Methionine gave this site its character, appearing four times in one short helical stretch of the target, a putative two-component response regulator protein from Rhodospirillales. Its flexible, nonpolar side chain can mould itself to many hydrophobic partners.

Target sequence: MKRESTGRRVLVIEDEMMVAMGLEMALEDAGYDVVGPFGRLDQALDAACNERMDVALLDVNVRGEDIFPVADILAARGIPYVFLTGYGRDILPARFGSGRILSKPFQAIQLVAAVRELTA

Starting minibinder, 72 residues: MSEYERALELMREALSPDSSPSREQREQLFRLARDVRDDGDDDADDRAIRDFASRFYLRFERYYERYILADR

A model of the two together, with the target as the first chain:
Amino acid sequence: MKRESTGRRVLVIEDEMMVAMGLEMALEDAGYDVVGPFGRLDQALDAACNERMDVALLDVNVRGEDIFPVADILAARGIPYVFLTGYGRDILPARFGSGRILSKPFQAIQLVAAVRELTA
Amino acid sequence: MSEYERALELMREALSPDSSPSREQREQLFRLARDVRDDGDDDADDRAIRDFASRFYLRFERYYERYILADR
């Protein structure tokens, strides 16, 4: 398969194996390099602190824990991110009230479009 | 719908963000992907399906260790 790389790296935090796999396959098809995917909060915190990326896709709930400390780290680093959520905006703390959301269920094309917009 | 087209549909559905296949269902999908990858026809439509199954299979192997074995 020949898709020219965008040179952009996308962090993916998702605790459901099949969902994470589908996200990685869709992003790779679009020419992005995937950081992860990671399915635990400790992995996500470590990646947010130590990995290079241009944008992040963050499942709001990771194995029953909230992703928000990870989002705080990324915000401090100036890295744009999108929350992946099945509950809409109401579950976000006020400090993320203007944060970008992609509501589950979503199509791969919506995911790629969001990433492209944030890495343009 | 051919057997291969049905297999592709099952693999795509399992990758849906709102899907939650059981451990047993995931293992069945893994075996299905292997079988589709290995069942050789030169038909162009079957080639695209086998390519998808091969990518599914390789990702599943890596992810099984990362998500299933590491989680216990």
């Amino acid at each position: 398969m020949k898709r020219e790389s965008t040179g952009r790296r996308v962090l993916v935090i998702e605790d459901e194996m099949m969902v994470a796999m589908g996200l990685e396959m869709a992003l790779e098809d679009a020419g992005y390099d995937v950081v992860g995917p990671f399915g635990r909060l400790d992995q996500a915190l470590d990646a947010a602190c130590n990995e290079r990326m241009d944008v992040a896709l963050l499942d709001v709930n990771v194995r029953g824990e909230d992703i928000f400390p990870v989002a705080d780290i990324l915000a401090a680093r100036g890295i744009p991110y999108v929350f992946l959520t099945g509950y809409g905006r109401d579950i976000l703390p006020a400090r993320f009230g203007s944060g970008r959301i992609l509501s589950k269920p979503f199509q791969a094309i919506q995911l790629v479009a969001a990433v492209r917009e944030l890495t343009a | 719908m051919s057997e291969y087209e049905r297999a592709l549909e099952l693999m795509r559905e399992a990758l849906s963000p709102d899907s939650s296949p059981s451990r047993e269902q995931r293992e069945q999908l893994f075996r299905l992907a292997r079988d589709v990858r290995d069942d050789g026809d030169d038909d162009a439509d079957d080639r695209a399906i086998r390519d998808f199954a091969s990518r599914f299979y390789l990702r599943f192997e890596r992810y099984y260790e990362r998500y299933i074995l590491a989680d216990r």

All structures and effects came from computing and comparing predicted interfaces, not from measurement. Each mutant was compared with its parent, the best design up to that point, and only improvements were carried forward.

## Mutant 1: R26K

Binder R26, in helix 2, became lysine. Its original contacts were unknown, because the starting design could not be reliably placed on the target. R26K rendered the binder far more potent in predicted binding, and this mutant became the parent. K26 formed a salt bridge with target E16 and lay against M18. Since both side chains are positive, lysine's slimmer shape probably made the difference.

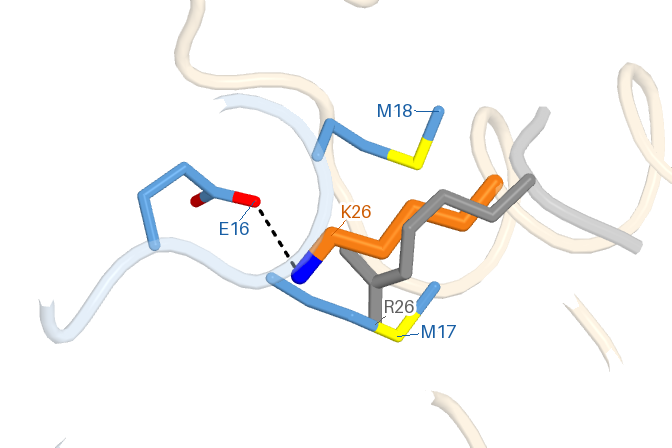
R26K, with the old side chain in gray, the new one in orange, and target E16, M17 and M18 in blue. Each close-up shows one of several predicted models, with close polar atoms joined by dashes; the description keeps to bonds found in a majority of the models.

## Mutant 2: E65R

The charge was reversed at binder E65, a helix 3 residue with no lasting target contact. Once E65R was introduced, the modelled interaction weakened. The arginine found no steady partner either, so the contacts did not explain the loss.

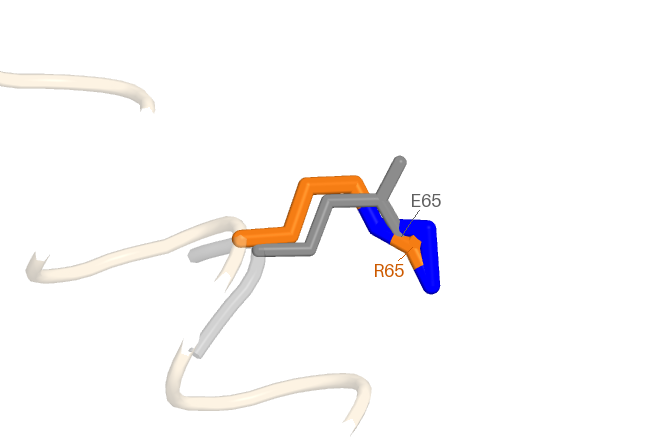
E65R, with no target residue near enough to be drawn.

## Mutant 3: F60Y

Binder F60, in helix 3, rested on target M17, M18 and M21; tyrosine added a hydroxyl to its ring. Under F60Y, predicted affinity went down. Y60 only grazed M17, and binder P17 left target F106, although binder R55 gained a hydrogen bond to the target's M25 backbone. A polar group probably suited the methionine cluster poorly.

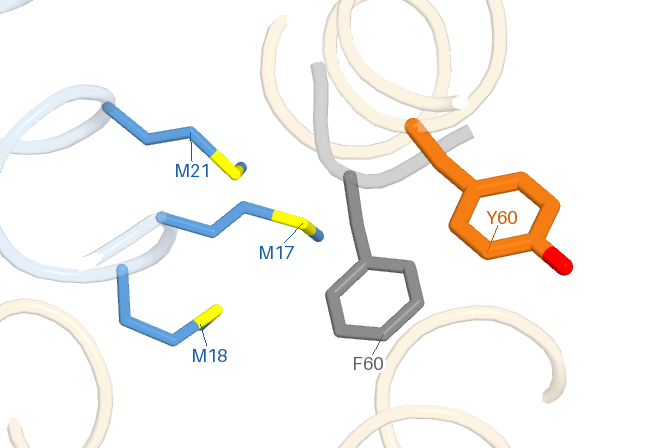
F60Y beside target M17, M18 and M21.

## Mutant 4: L15M

Binder L15, which reached target M18, M21 and G22 from helix 1, became methionine. The computed binding outcome was a gain over the parent, and L15M was kept. M15 preserved those contacts and added target M25, suggesting that a longer, unbranched chain covered the nonpolar surface more fully.

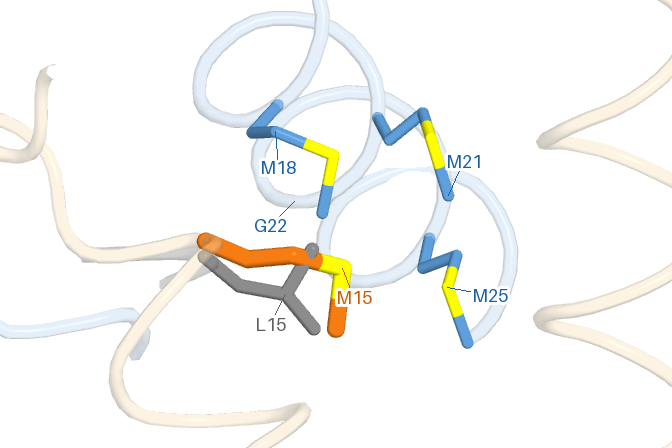
L15M with target M18, M21, G22 and M25.

## Mutant 5: Y63L

Binder Y63, in helix 3, contacted target M17, A20, M21, E24 and P37, and hydrogen-bonded to E24. With Y63L, predicted binding improved, and the change passed into the parent. Leucine kept M17, M21 and P37 but gave up the hydrogen bond. Meanwhile binder Y64 reached target M17, and binder Y67 gained packing against target P37 and a hydrogen bond to the F38 backbone. The smaller residue may have let its neighbours settle closer.

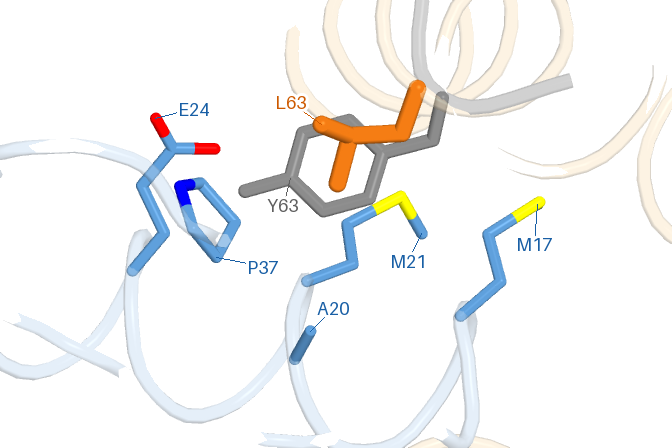
Y63L among target M17, A20, M21, E24 and P37.

## Mutant 6: R59V

Binder R59, in helix 3, lay along target M21 and M25 and formed a salt bridge with E28. R59V made the binder far less potent in the prediction, leaving no dependable binding arrangement. Valine presumably could replace neither arginine's long stem over the methionines nor its charged tip.

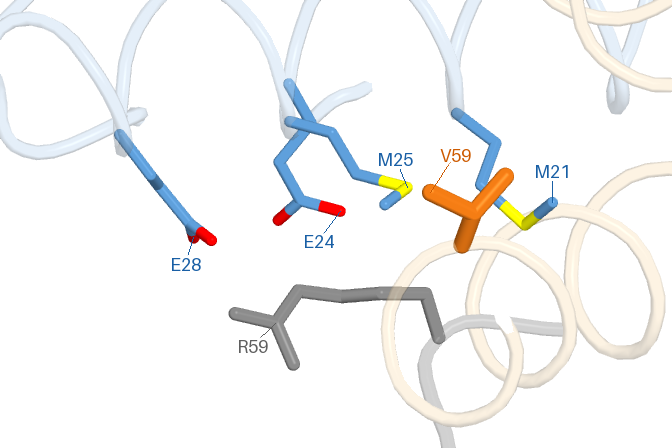
R59V laid onto the parent's pose, with target M21, E24, M25 and E28.

## Mutant 7: Y67Q

Late in helix 3, binder Y67 contacted target D15, M17, P37, F38 and G39 and hydrogen-bonded to the E14 and F38 backbones. Once Y67Q was introduced, the computed interaction weakened sharply. Glutamine merely brushed target D15, M17 and R63. Binder L63 also lost target M21, and binder R66 lost its hydrogen bond to the target's G36 backbone. Polarity without the ring's size and rigidity seemed insufficient.

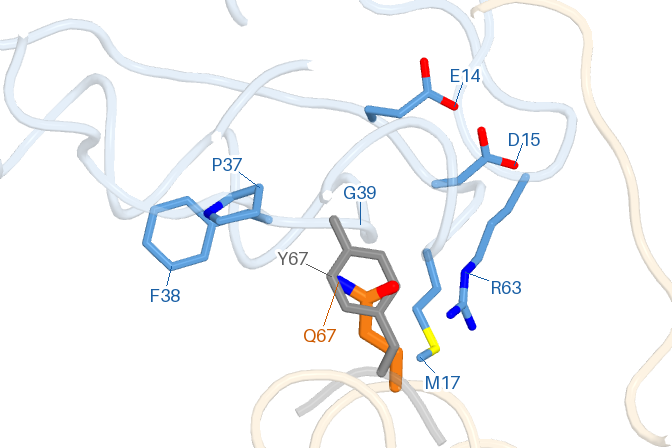
Y67Q with target E14, D15, M17, P37, F38, G39 and R63.

## Mutant 8: F60K

Binder F60, now touching target M17 and M18, became lysine. Under F60K, expected affinity fell steeply, and no reliable complex emerged. Placing a charge against the methionines probably cost hydration while sacrificing aromatic packing.

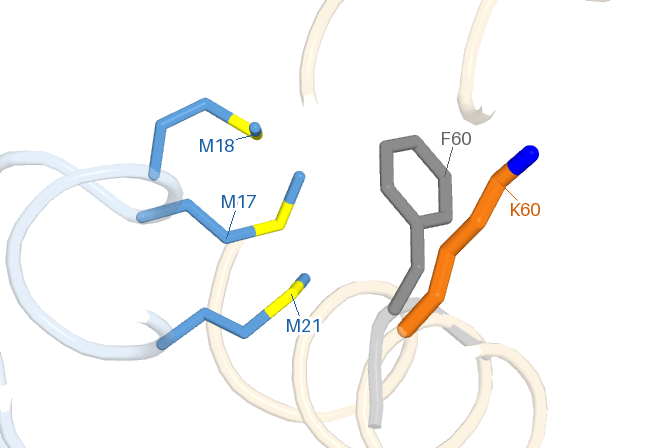
F60K near target M17, M18 and M21.

## Mutant 9: R62N

Binder R62, in helix 3, formed a salt bridge with target E24. Against the parent, the predicted outcome for R62N was about even, so R62 stayed. Asparagine made no persistent contact, and binder Y67 lost its packing against target F38. The bridge apparently contributed little, as is common where water competes for charges.

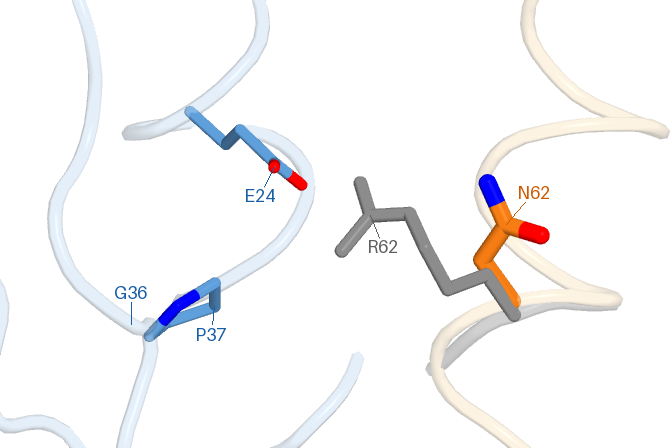
R62N beside target E24, G36 and P37.

## Mutant 10: D71E

Binder D71, in the terminal loop, leaned on target R40 and formed a salt bridge with it. With D71E, modelled binding was essentially unaffected, and the parent stood. Glutamate kept the charge but lost the contact, and binder Y67 slipped off target P37. This peripheral pairing also appeared dispensable.

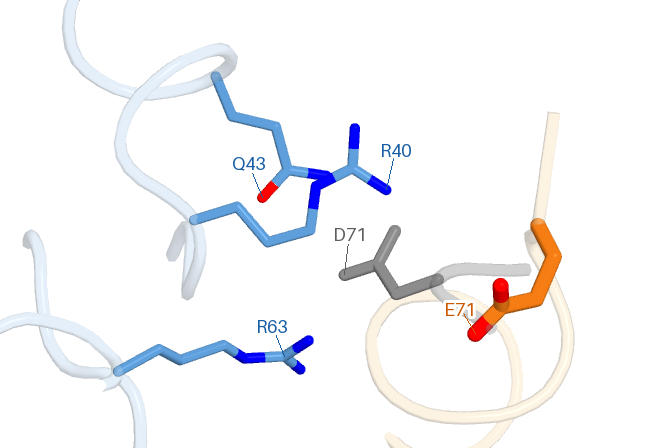
D71E with target R40, Q43 and R63.

## Mutant 11: Y67N

Asparagine replaced binder Y67, which linked the target's E14 and F38 backbones and packed among the surrounding residues. Y67N was predicted to render the binder far less potent. N67 only skimmed target M17, binder K26 lost that methionine, and binder R66 lost its bond to target G36. Asparagine was probably too short to reach tyrosine's partners.

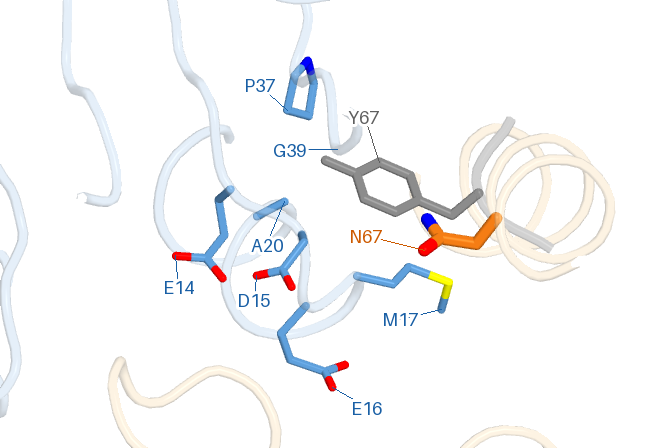
Y67N among target E14, D15, E16, M17, A20, P37 and G39.

## Mutant 12: Y67V

Binder Y67, with its ring against target M17 and P37 and its hydrogen bonds to the target backbone, was next exchanged for valine. Once Y67V was introduced, the modelled interaction weakened greatly, and the binder's placement became uncertain. A small hydrophobic group apparently supplied neither the reach nor the hydrogen bonding needed.

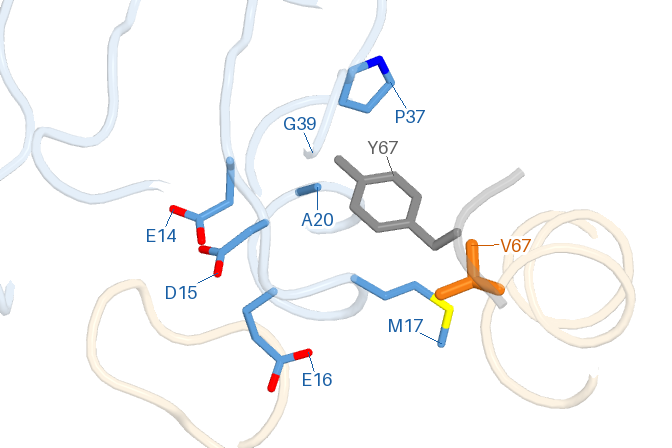
Y67V with target E14, D15, E16, M17, A20, P37 and G39.

## Mutant 13: F60P

Proline replaced binder F60, the ring resting on target M17 and M18. Under F60P, computed affinity dropped far below the parent's, and no bound position could be trusted. Proline removed the ring and, lacking a backbone amide hydrogen, may also have distorted helix 3.

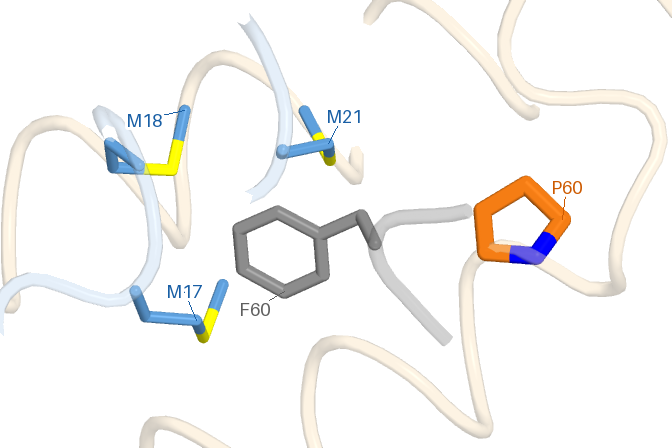
F60P laid onto the parent's pose, with target M17, M18 and M21.

## Mutant 14: A14F

Binder A14, in helix 1, made only glancing contact with target M18. The predicted outcome for A14F was a large loss relative to the parent. Phenylalanine just brushed target M18 and V19, while binder Y67 lost target P37. These small shifts hardly explained the result; the bulky ring may have crowded the binder's own helices.

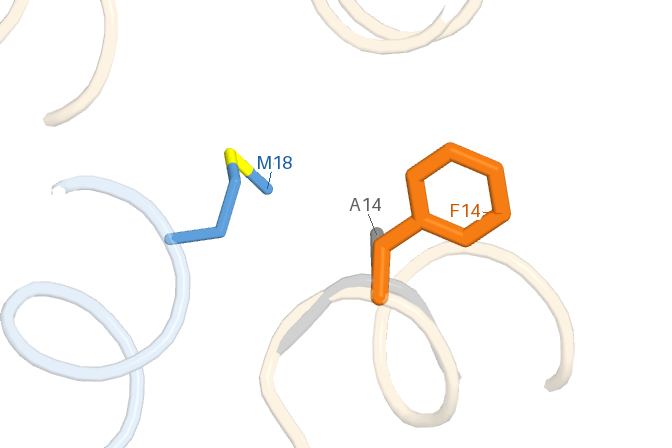
A14F beside target M18.

## Mutant 15: L63W

Binder L63 sat against target M17, M21 and P37. With L63W, predicted binding suffered. Tryptophan contacted target M17, E24, G36 and P37 and hydrogen-bonded to E24, but left M21. Binder K26, R66 and Y67 lost their respective contacts with target M17, G36 and P37. Like the original tyrosine, this large ring seemed to bond with E24 at its neighbours' expense.

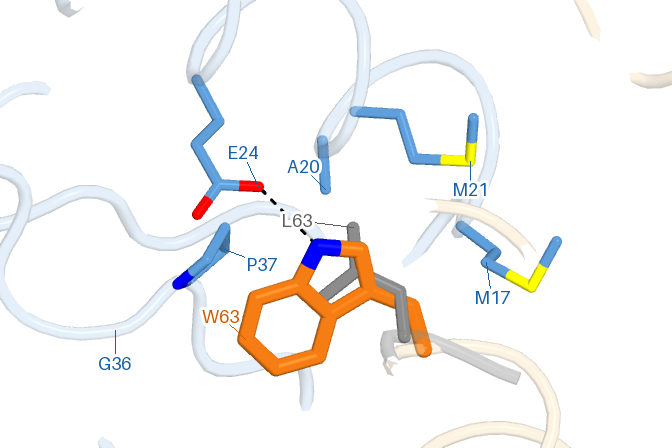
L63W among target M17, A20, M21, E24, G36 and P37.

## Mutant 16: R55K

Binder R55, in helix 3, touched target M25 and formed a salt bridge with D29. R55K left the binder's predicted potency about the same and was not retained. Lysine only grazed target M1, and binder Y67 lost target P37. Arginine's contacts here therefore seemed to matter little.

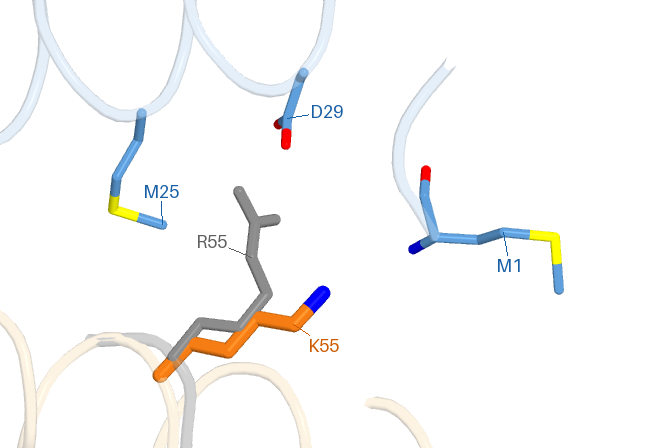
R55K with target M1, M25 and D29.

## Mutant 17: K26A

Binder K26 paired its charge with target E16 and lay across M17 and M18. Once K26A was introduced, the computed interaction weakened. Alanine kept only M18, and binder Y64 lost target M17, although binder R66 gained packing against target F38. Losing both the salt bridge and the long stem was the likely cause.

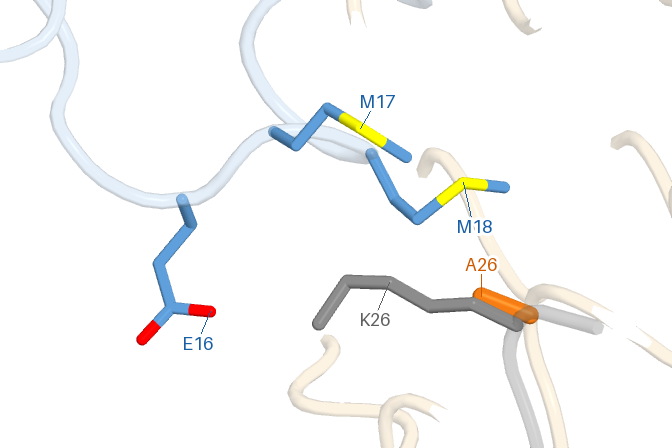
K26A beside target E16, M17 and M18.

## Mutant 18: Y64A

Binder Y64, in helix 3, rested against target M17. Under Y64A, predicted affinity held roughly steady, and the parent was retained. Alanine scarcely reached M17, and binder K26 and Y67 lost target M17 and P37, respectively. Binder I68 gained contact with M17, perhaps compensating for the missing ring.

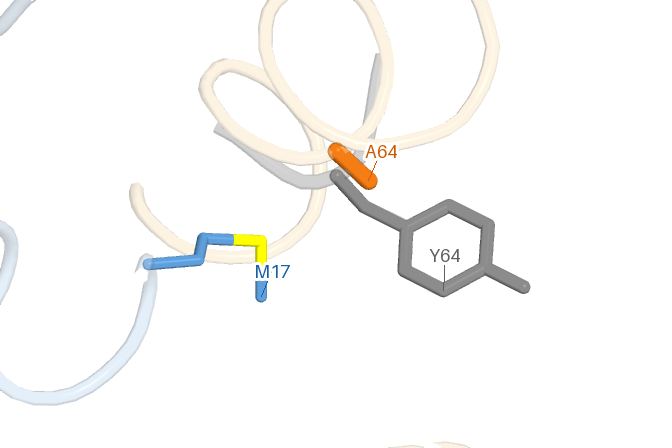
Y64A beside target M17.

## The resulting design

The best design combined R26K, L15M and Y63L. It had a confidently modelled interface and was predicted to bind far better than the start.

Final sequence: MSEYERALELMREAMSPDSSPSREQKEQLFRLARDVRDDGDDDADDRAIRDFASRFYLRFERLYERYILADR

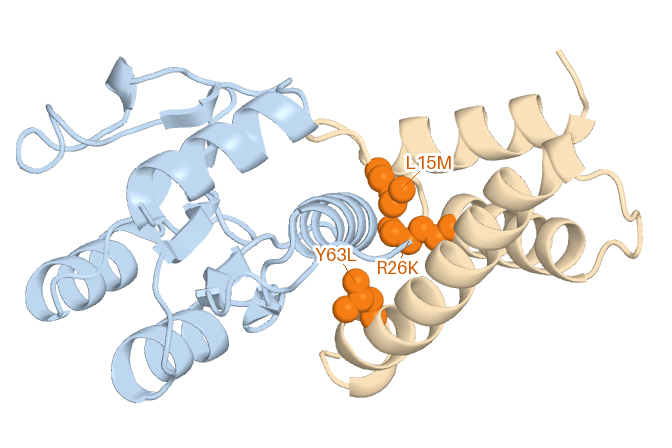
The whole final complex, with the target pale blue, the binder pale orange and the side chains that differ from the start as orange spheres.

## What this target wanted

The predictions favored a fitted nonpolar cover for target M17, M18, M21 and M25. On the binder, this meant methionine at 15, phenylalanine at 60 and a compact leucine at 63, with the untested F52 and F56 alongside. They also favored three residues that combined packing with polar bonding: lysine at 26 for target E16, arginine at 59 for target E28, and tyrosine at 67 for the target's E14 and F38 backbones.

The salt bridges from binder positions 55, 62 and 71, and the ring at 64, could each be given up singly at little predicted cost. The changes to avoid, by these predictions, were a hydroxyl, charge or proline at 60, smaller side chains at 59 or 67, large aromatics at 14 or 63, arginine or alanine at 26 and, for unclear reasons, arginine at 65.